The starting design was a 119-residue nanobody, modelled against a surface of strands and adjoining loops on the potassium transporter TrkA.

Target sequence: MELLKSELPGVGMKYQLETKAGSNFIIVHHEDGRREIYCSDPEDQESLIFIAELEDEECMLLSSIIGGWNER

Starting nanobody: EVQLVESGGGLVQAGGSLRLSCAASGFSLRNFVMGWYRQAPGKQRVVVASIFIAGGIDYPDSVKGRFTISRDNAKNTVYLQMNSLKPEDTAVYYCAKLNLASDDDVSHWGQGTQVTVSS

Here is the predicted structure of the unmutated complex.
Amino acid sequence: MELLKSELPGVGMKYQLETKAGSNFIIVHHEDGRREIYCSDPEDQESLIFIAELEDEECMLLSSIIGGWNER
Amino acid sequence: EVQLVESGGGLVQAGGSLRLSCAASGFSLRNFVMGWYRQAPGKQRVVVASIFIAGGIDYPDSVKGRFTISRDNAKNTVYLQMNSLKPEDTAVYYCAKLNLASDDDVSHWGQGTQVTVSS
């Protein structure tokens, strides 16, 4: 599985991550600071399911929760 | 079959307004990022507006404040309202369906509609 990173002209950066369990996440970093998270629709791989739009502080919190940094 | 059909182009004087429409068929508009691009003679095709699934919108600085993208999911149509037009806006305008799940961002293009802004 690879992290794919590309530029979206006029928008910002796109990141795509496929998990071992088969989830395909698309993350968009807008130039104005907005962060969006999508997942591919398993029934229509070109369609996206909107998960969330996050501010910077929410991104920091979510990443620490997912990473489990407090369990050490 | 995916089709994107632009309309609403034409000749307009500087300072005028035009509204472009993009009728989509073969897919549901609500599930995709859509964009408007333009290509001036001898130039590369460049984005002028993008609209995301939850309604998020991005514009390059060159058109920000003058152009407005919108969508009507019930009519499966995307619009570009262009105000305060300048001769520099003269170009062929294309509607685009993006596929963010692939390496190529734009999966389908419309045929284009000519916009000419005279001074």
């Amino acid at each position: 599985m690879e992290l794919l990173k590309s530029e979206l002209p006029g928008v910002g950066m796109k990141y795509q991550l496929e998990t071992k369990a088969g989830s395909n996440f698309i993350i968009v970093h807008h130039e104005d600071g907005r962060r969006e998270i999508y997942c591919s629709d398993p029934e229509d791989q070109e369609s996206l399911i909107f998960i969330a739009e996050l501010e910077d502080e929410e991104c920091m919190l979510l990443s620490s929760i997912i990473g489990g940094w407090n369990e050490r | 079959e995916v089709q994107l059909v632009e309309s609403g182009g034409g000749l307009v004087q500087a300072g005028g307004s035009l509204r472009l429409s993009c009728a989509a068929s073969g897919f549901s508009l609500r599930n995709f990022v859509m964009g408007w691009y333009r290509q001036a003679p001898g130039k590369q095709r460049v984005v002028v507006a993008s609209i995301f699934i939850a309604g998020g919108i991005d514009y390059p600085d060159s058109v920000k404040g003058r152009f407005t993208i919108s969508r009507d999911n019930a009519k499966n149509t995307v619009y570009l309202q262009m105000n305060s037009l300048k001769p520099e806006d003269t170009a062929v305008y294309y509607c685009a369906k993006l596929n963010l799940a692939s390496d190529d961002d734009v999966s389908h293009w419309g045929q284009g509609t000519q916009v000419t802004v005279s001074s």

The structures and binding changes described here were computed, and none was observed experimentally. Numbering runs sequentially along each chain, without an antibody scheme.

In the binder's CDR2, F52 and I53 lay against the target's strands, while D58 paired with target R34. From CDR3, L100 settled among target L8, K14, I26 and L48, and K97 and D105 formed salt bridges with target E46 and K14, respectively. CDR1 ran alongside target E46 to L48. Each mutant was made from, and compared with, the best nanobody up to that point, called the parent.

## Mutant 1: F52N/S102T

F52N/S102T was predicted to be severely damaging. In the parent, F52 covered target V11, V28, H30, E36 and Y38, and the backbone of S102 in CDR3 hydrogen-bonded to target K14. The mutant could not be placed reliably. Threonine can make the same backbone bond, so exchanging a broad ring for a small amide seemed the likelier cause.

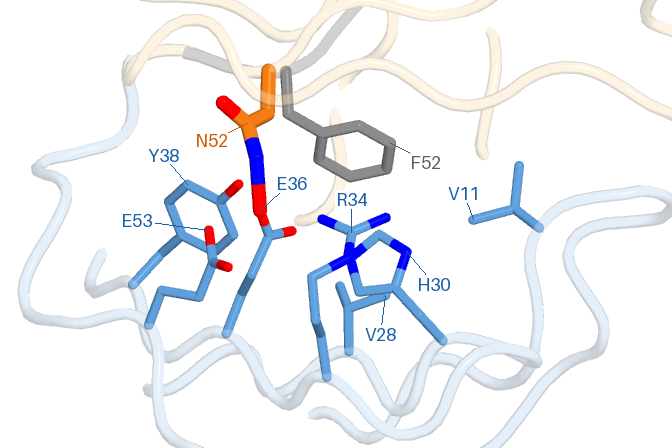
F52N near target V11, V28, H30 and Y38, with the old side chain gray, the new one orange and target residues blue. Dashes in these pictures mark polar contacts in a single prediction; the text counts only contacts that most of the models share.

## Mutant 2: I53Y/D58W

Predicted binding was much weaker with I53Y/D58W, both in CDR2. I53 had rested on target Y38 and L48. D58 had touched target V11, hydrogen-bonded to H30 and formed the salt bridge with R34. No dependable complex emerged, and either the added bulk or the lost carboxylate could have been responsible.

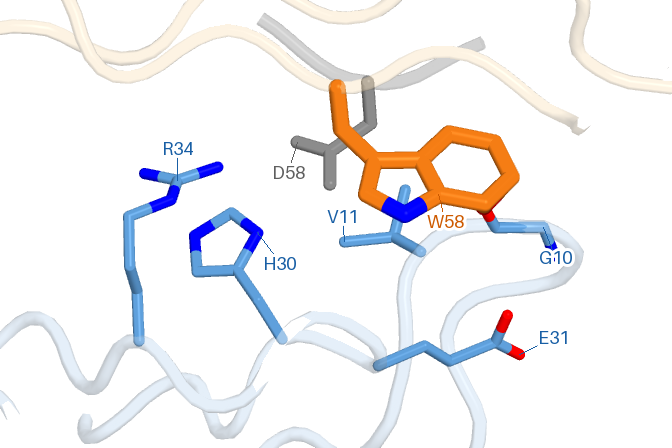
D58W beside target V11, H30 and R34.

## Mutant 3: S28T/A101S

S28T/A101S was predicted to be tolerated but offered no gain, so the parent stayed. Position 28 in CDR1 made no lasting target contact with either side chain. In CDR3, S101 kept the backbone bond to target Q16 and added hydrogen bonds to target S40 and the Q45 backbone. These may only have repaid the cost of taking a hydroxyl out of water.

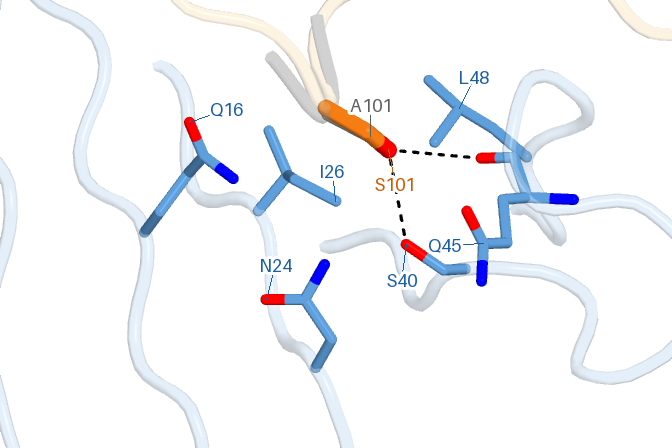
A101S among target Q16, S40 and Q45.

## Mutant 4: F52V/D58I

F52V/D58I made predicted binding far weaker and left the nanobody's placement uncertain. Both original CDR2 residues had met target V11 and H30. Valine lacks the ring's reach and isoleucine cannot pair with target R34, suggesting that hydrophobicity alone did not satisfy this patch.

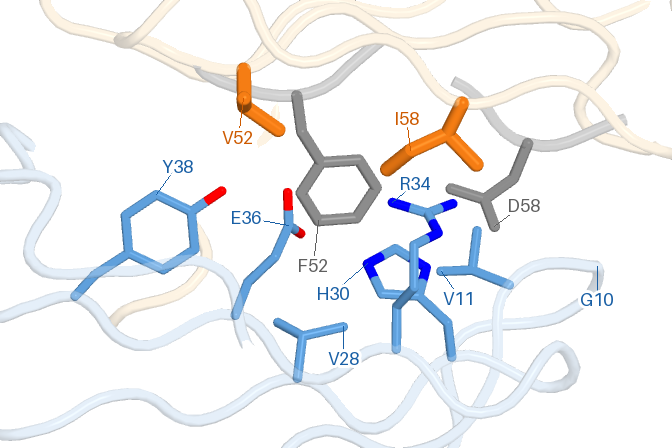
F52V and D58I against target V11, H30, R34 and Y38.

## Mutant 5: F32Q/I57E

With F32Q/I57E, predicted binding was essentially unchanged, and neither substitution was kept. In CDR1, Q32 traded the ring's packing against target E46 and S47 for a hydrogen bond to the E46 backbone. Binder N31 lost its backbone bond to target L48, and binder N99 its contact with target E46. Position 57 in CDR2 still bonded to target R34 through its backbone, which probably explained its indifference to a very different side chain.

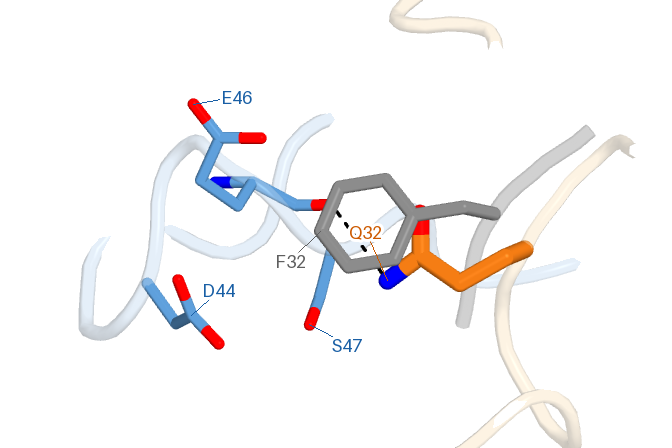
F32Q alongside target D44, E46 and S47.

## Mutant 6: F52S/L100I

F52S/L100I was predicted to be damaging, and gave no trustworthy binding geometry. Serine removed the CDR2 ring that had spanned the target's strands. Isoleucine moved the branch point of a CDR3 side chain that had fitted among target L8, K14, I26 and L48. The result agreed with a need for F52, but left the effect of L100I unresolved.

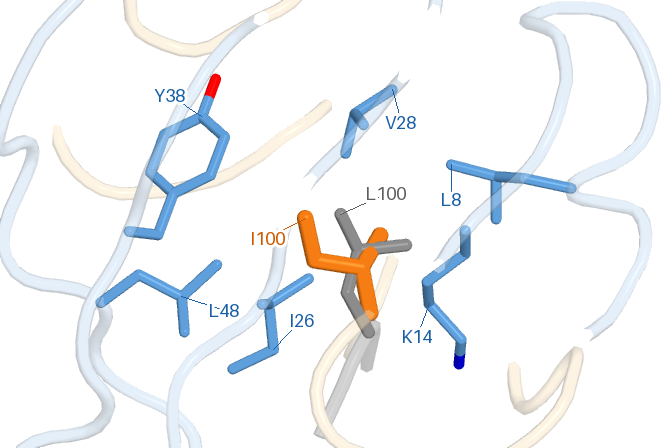
L100I surrounded by target L8, K14, I26 and L48.

## Mutant 7: N31D/D105M

N31D/D105M was predicted to be tolerated, without displacing the parent. In CDR1, D31 lost the backbone bond to target L48. In CDR3, M105 still leaned on target L8 but gave up the salt bridge with K14, while binder L100 exchanged packing against target L8 and K14 for Y38. The salt bridge appeared dispensable, at least in this combination.

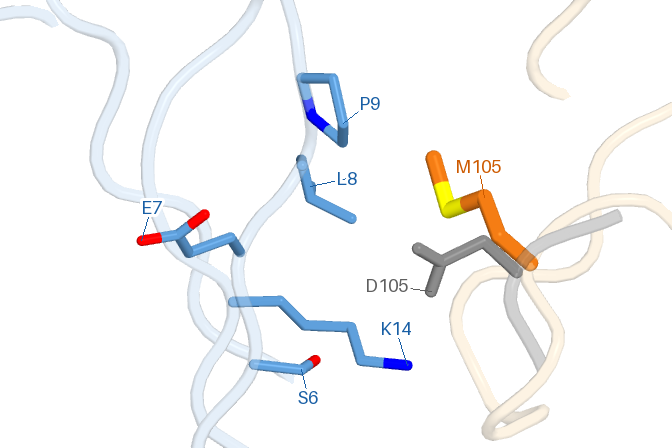
D105M next to target L8, P9 and K14.

## Mutant 8: N31I/D58T

Predicted binding was far weaker for N31I/D58T, and no convincing complex was obtained. Binder N31 had bonded to target L48 only through its backbone, a contact mutant 7 had lost without net harm. Suspicion therefore fell on T58, which could still hydrogen-bond but offered target R34 no negative charge.

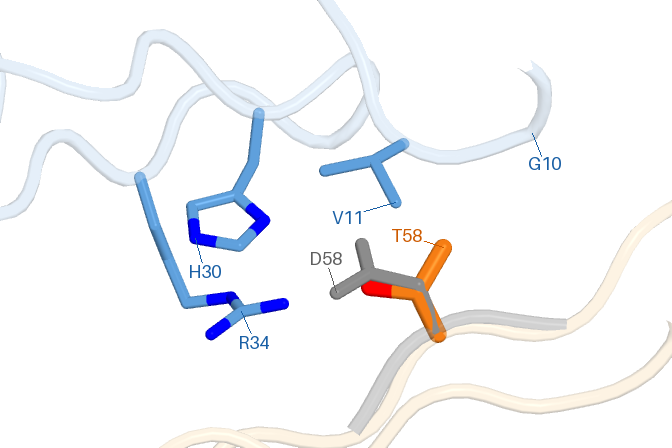
D58T facing target V11, H30 and R34.

## Mutant 9: F32Q/N99K

F32Q/N99K led to weaker predicted binding, with no well-defined placement. Binder F32 in CDR1 and N99 in CDR3 had both rested against target E46. Since F32Q had been tolerated in mutant 5, the lysine or the pairing was the likelier problem. Target E46 already had a partner in binder K97, and another long cation may have crowded the site.

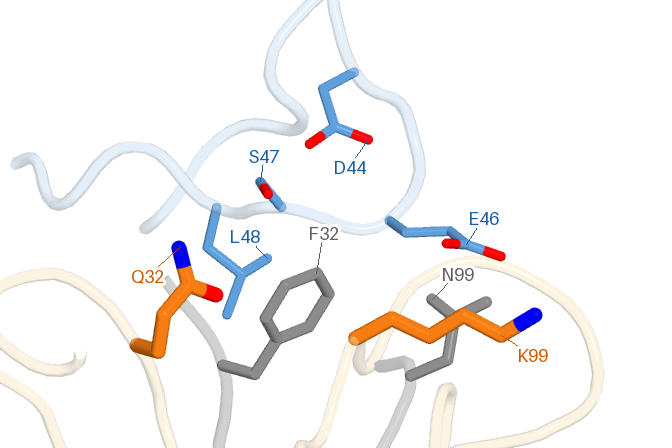
F32Q and N99K around target E46 and S47.

## Mutant 10: N31S/D58I

N31S/D58I was predicted to be strongly damaging, and its contacts could not be assigned reliably. Serine could in principle preserve the CDR1 backbone bond to target L48. Isoleucine, however, could reproduce neither of the aspartate's polar interactions with target H30 and R34, again pointing to binder position 58.

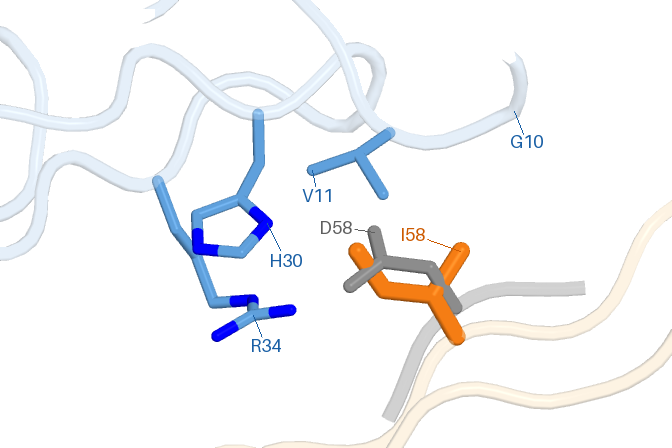
D58I near target G10, V11, H30 and R34.

## Mutant 11: N31K/A101F

N31K/A101F was predicted to be advantageous and became the parent. A101 had offered only a backbone bond to target Q16, whereas F101 spread across target Q16, N24, I26, S40, E46 and L48. K31 kept the backbone bond to target L48 and added packing against S47, and binder I53 now also reached target I49 and F50. The ring plausibly filled space that alanine had left open, although its contribution could not be separated from the lysine's.

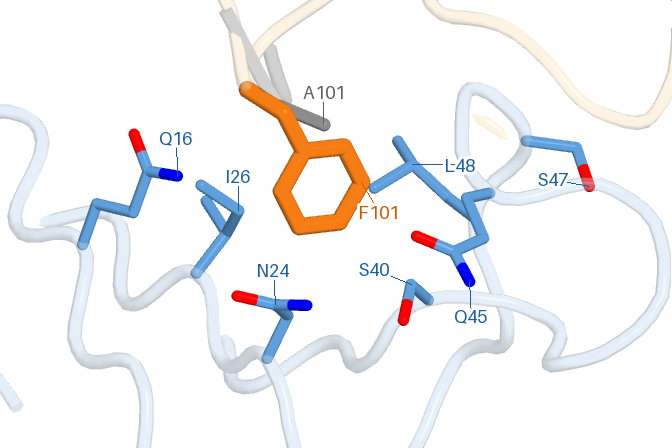
A101F among target Q16, N24, I26, S40 and L48.

## Mutant 12: F32H/D58L

Against the new parent, F32H/D58L gave much weaker predicted binding and no reliable arrangement of the chains. Histidine retained a ring where F32 had met target E46 and S47. Leucine resembles aspartate in shape but is nonpolar, which suggested that target H30 and R34 needed the carboxylate's chemistry.

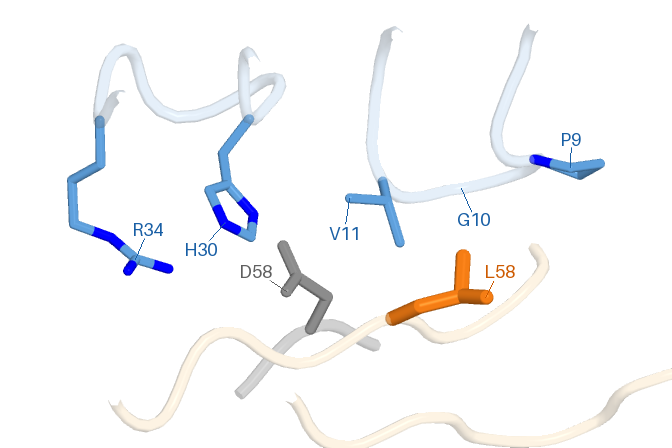
D58L beside target V11, H30 and R34.

## Mutant 13: D58Y/Y59H

The adjacent CDR2 substitutions D58Y/Y59H were predicted to be highly damaging, leaving the binding mode unresolved. Binder Y59 had only grazed target G10, though it might have supported the nanobody's own structure. The simpler reading was that a bulky, neutral tyrosine could not stand in for D58 at target H30 and R34.

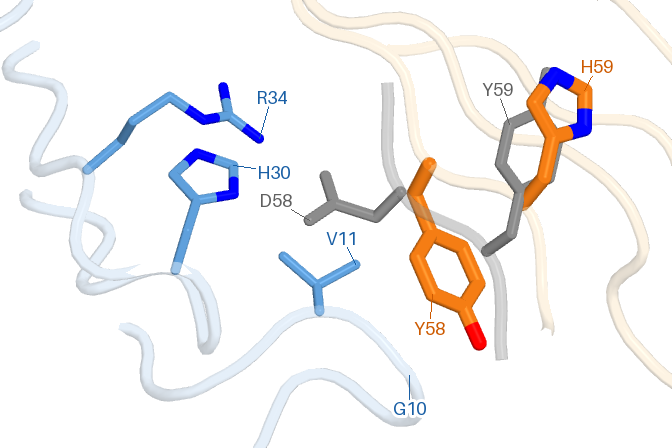
D58Y and Y59H with target G10, V11, H30 and R34.

## Mutant 14: S50D/I53M

S50D/I53M, also in CDR2, made predicted binding far weaker. S50 had merely brushed target V11, but D50 pressed against it. M53 retained the contacts with target Y38, L48 and I49 and lost F50. Placing a charge against valine was probably costly, and the flexible methionine may have packed less well than isoleucine.

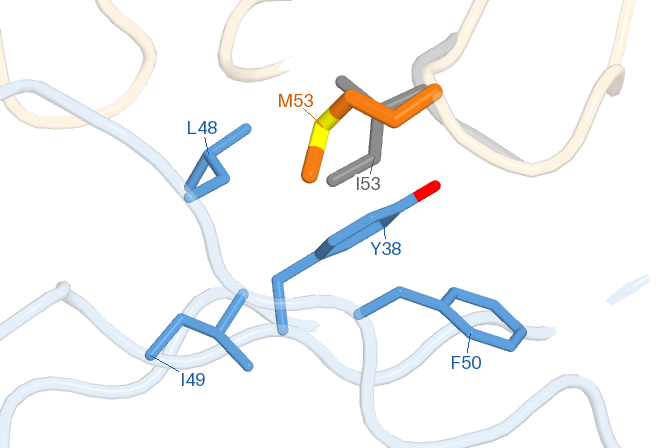
I53M against target Y38, L48, I49 and F50.

## Mutant 15: I57T/F101T

I57T/F101T was predicted to be tolerated, with no advantage, so the parent was retained. T57 preserved the backbone bond to target R34. T101 gave up the ring's packing and recovered the backbone bond to target Q16, while binder I53 lost target I49 and F50. The contacts did not explain why shedding so much packing cost so little.

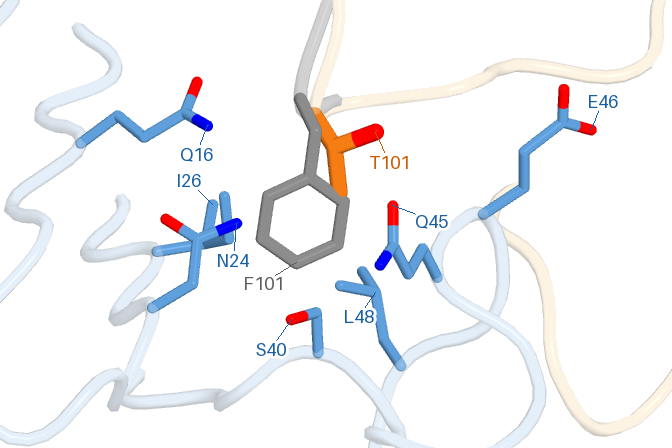
F101T near target Q16, N24, I26 and S40.

## Mutant 16: L100G/S102G

Predicted binding was much weaker after L100G/S102G, and the nanobody found no convincing position. Both CDR3 residues had made backbone bonds to target K14, and L100 had also packed against target L8, K14, I26 and L48. The glycines removed that hydrophobic side chain and may have loosened the loop that presented those bonds.

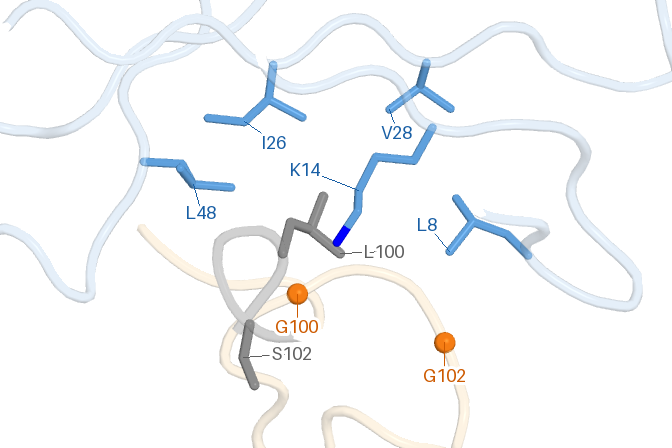
L100G and S102G by target L8, K14, I26 and L48.

## Mutant 17: F32Y/F101A

F32Y/F101A was predicted to be severely damaging. Y32 stayed against target E46 and S47 and added a hydrogen bond to D44. A101 reverted to a backbone bond with target Q16, binder I53 lost target I49 and F50, and binder L100 stopped packing against target K14. Removing the ring was an incomplete explanation, since threonine had been tolerated at 101. Alanine may have been too small in this setting, or the tyrosine may have carried a cost of its own.

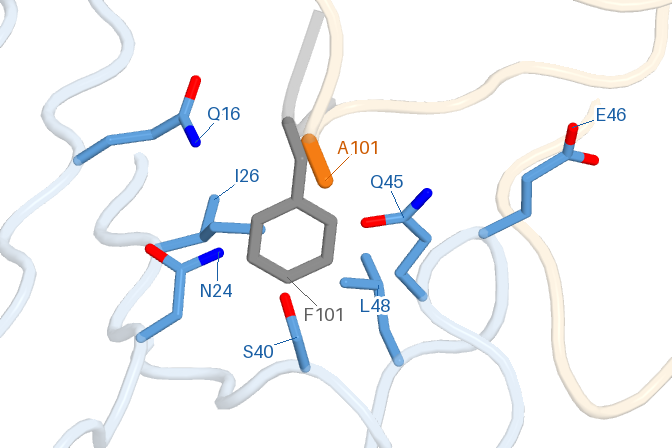
F101A among target Q16, I26, S40 and L48.

## Mutant 18: A54R/G56S

With A54R/G56S in CDR2, predicted binding was stronger, and both substitutions were kept. R54 lay against target F50, as alanine had. G56 had only skimmed target R34, whereas S56 hydrogen-bonded to target E36. Binder D58 also no longer sat close to the like-charged target D32. The new bond, reduced repulsion or arginine's longer side chain could each have helped.

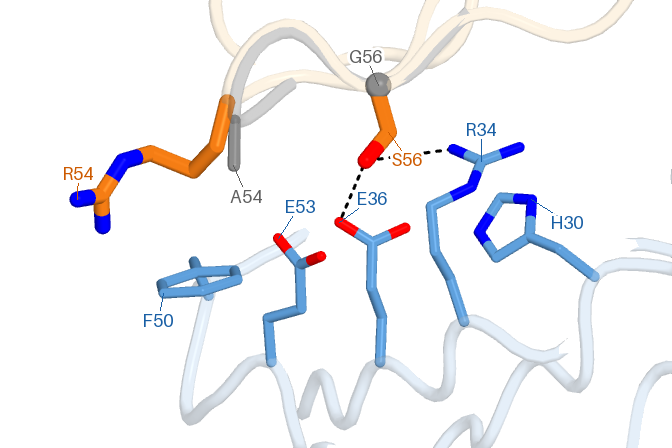
A54R and G56S near target R34, E36, F50 and E53.

## The resulting design

The best design overall was mutant 18, carrying N31K/A54R/G56S/A101F relative to the start. Its predicted binding was far stronger than the starting nanobody's, and its interface was modelled with moderate confidence.

Final nanobody: EVQLVESGGGLVQAGGSLRLSCAASGFSLRKFVMGWYRQAPGKQRVVVASIFIRGSIDYPDSVKGRFTISRDNAKNTVYLQMNSLKPEDTAVYYCAKLNLFSDDDVSHWGQGTQVTVSS

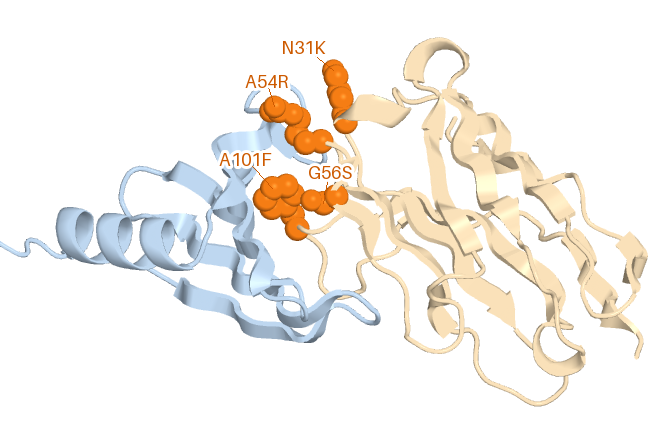
The whole final complex, with the target pale blue, the binder pale orange and side chains that differ from the start as orange spheres.

The predictions favored a binder with aspartate at 58, meeting target H30 and R34, and a broad aromatic at 52, covering target V11, V28 and Y38. Every mutant that replaced either had weaker predicted binding, though each also carried a second substitution. On thinner evidence, they favored branched hydrophobic residues at 53 and 100: isoleucine against target Y38, L48 and F50, and leucine against target L8 and I26.

Around this core, the predicted gains came in pairs: lysine at 31 with phenylalanine at 101, and arginine at 54 with a small hydrogen-bond donor, serine, at 56. Binder positions 28, 57 and 105 accepted the alternatives tried, and 101 could also hold a small hydroxyl-bearing residue. The predictions argued against a charge at binder position 50 beside target V11, a lysine at 99 and a glycine-rich CDR3. They also gave no reason to expect that an extra hydrogen bond would always strengthen binding.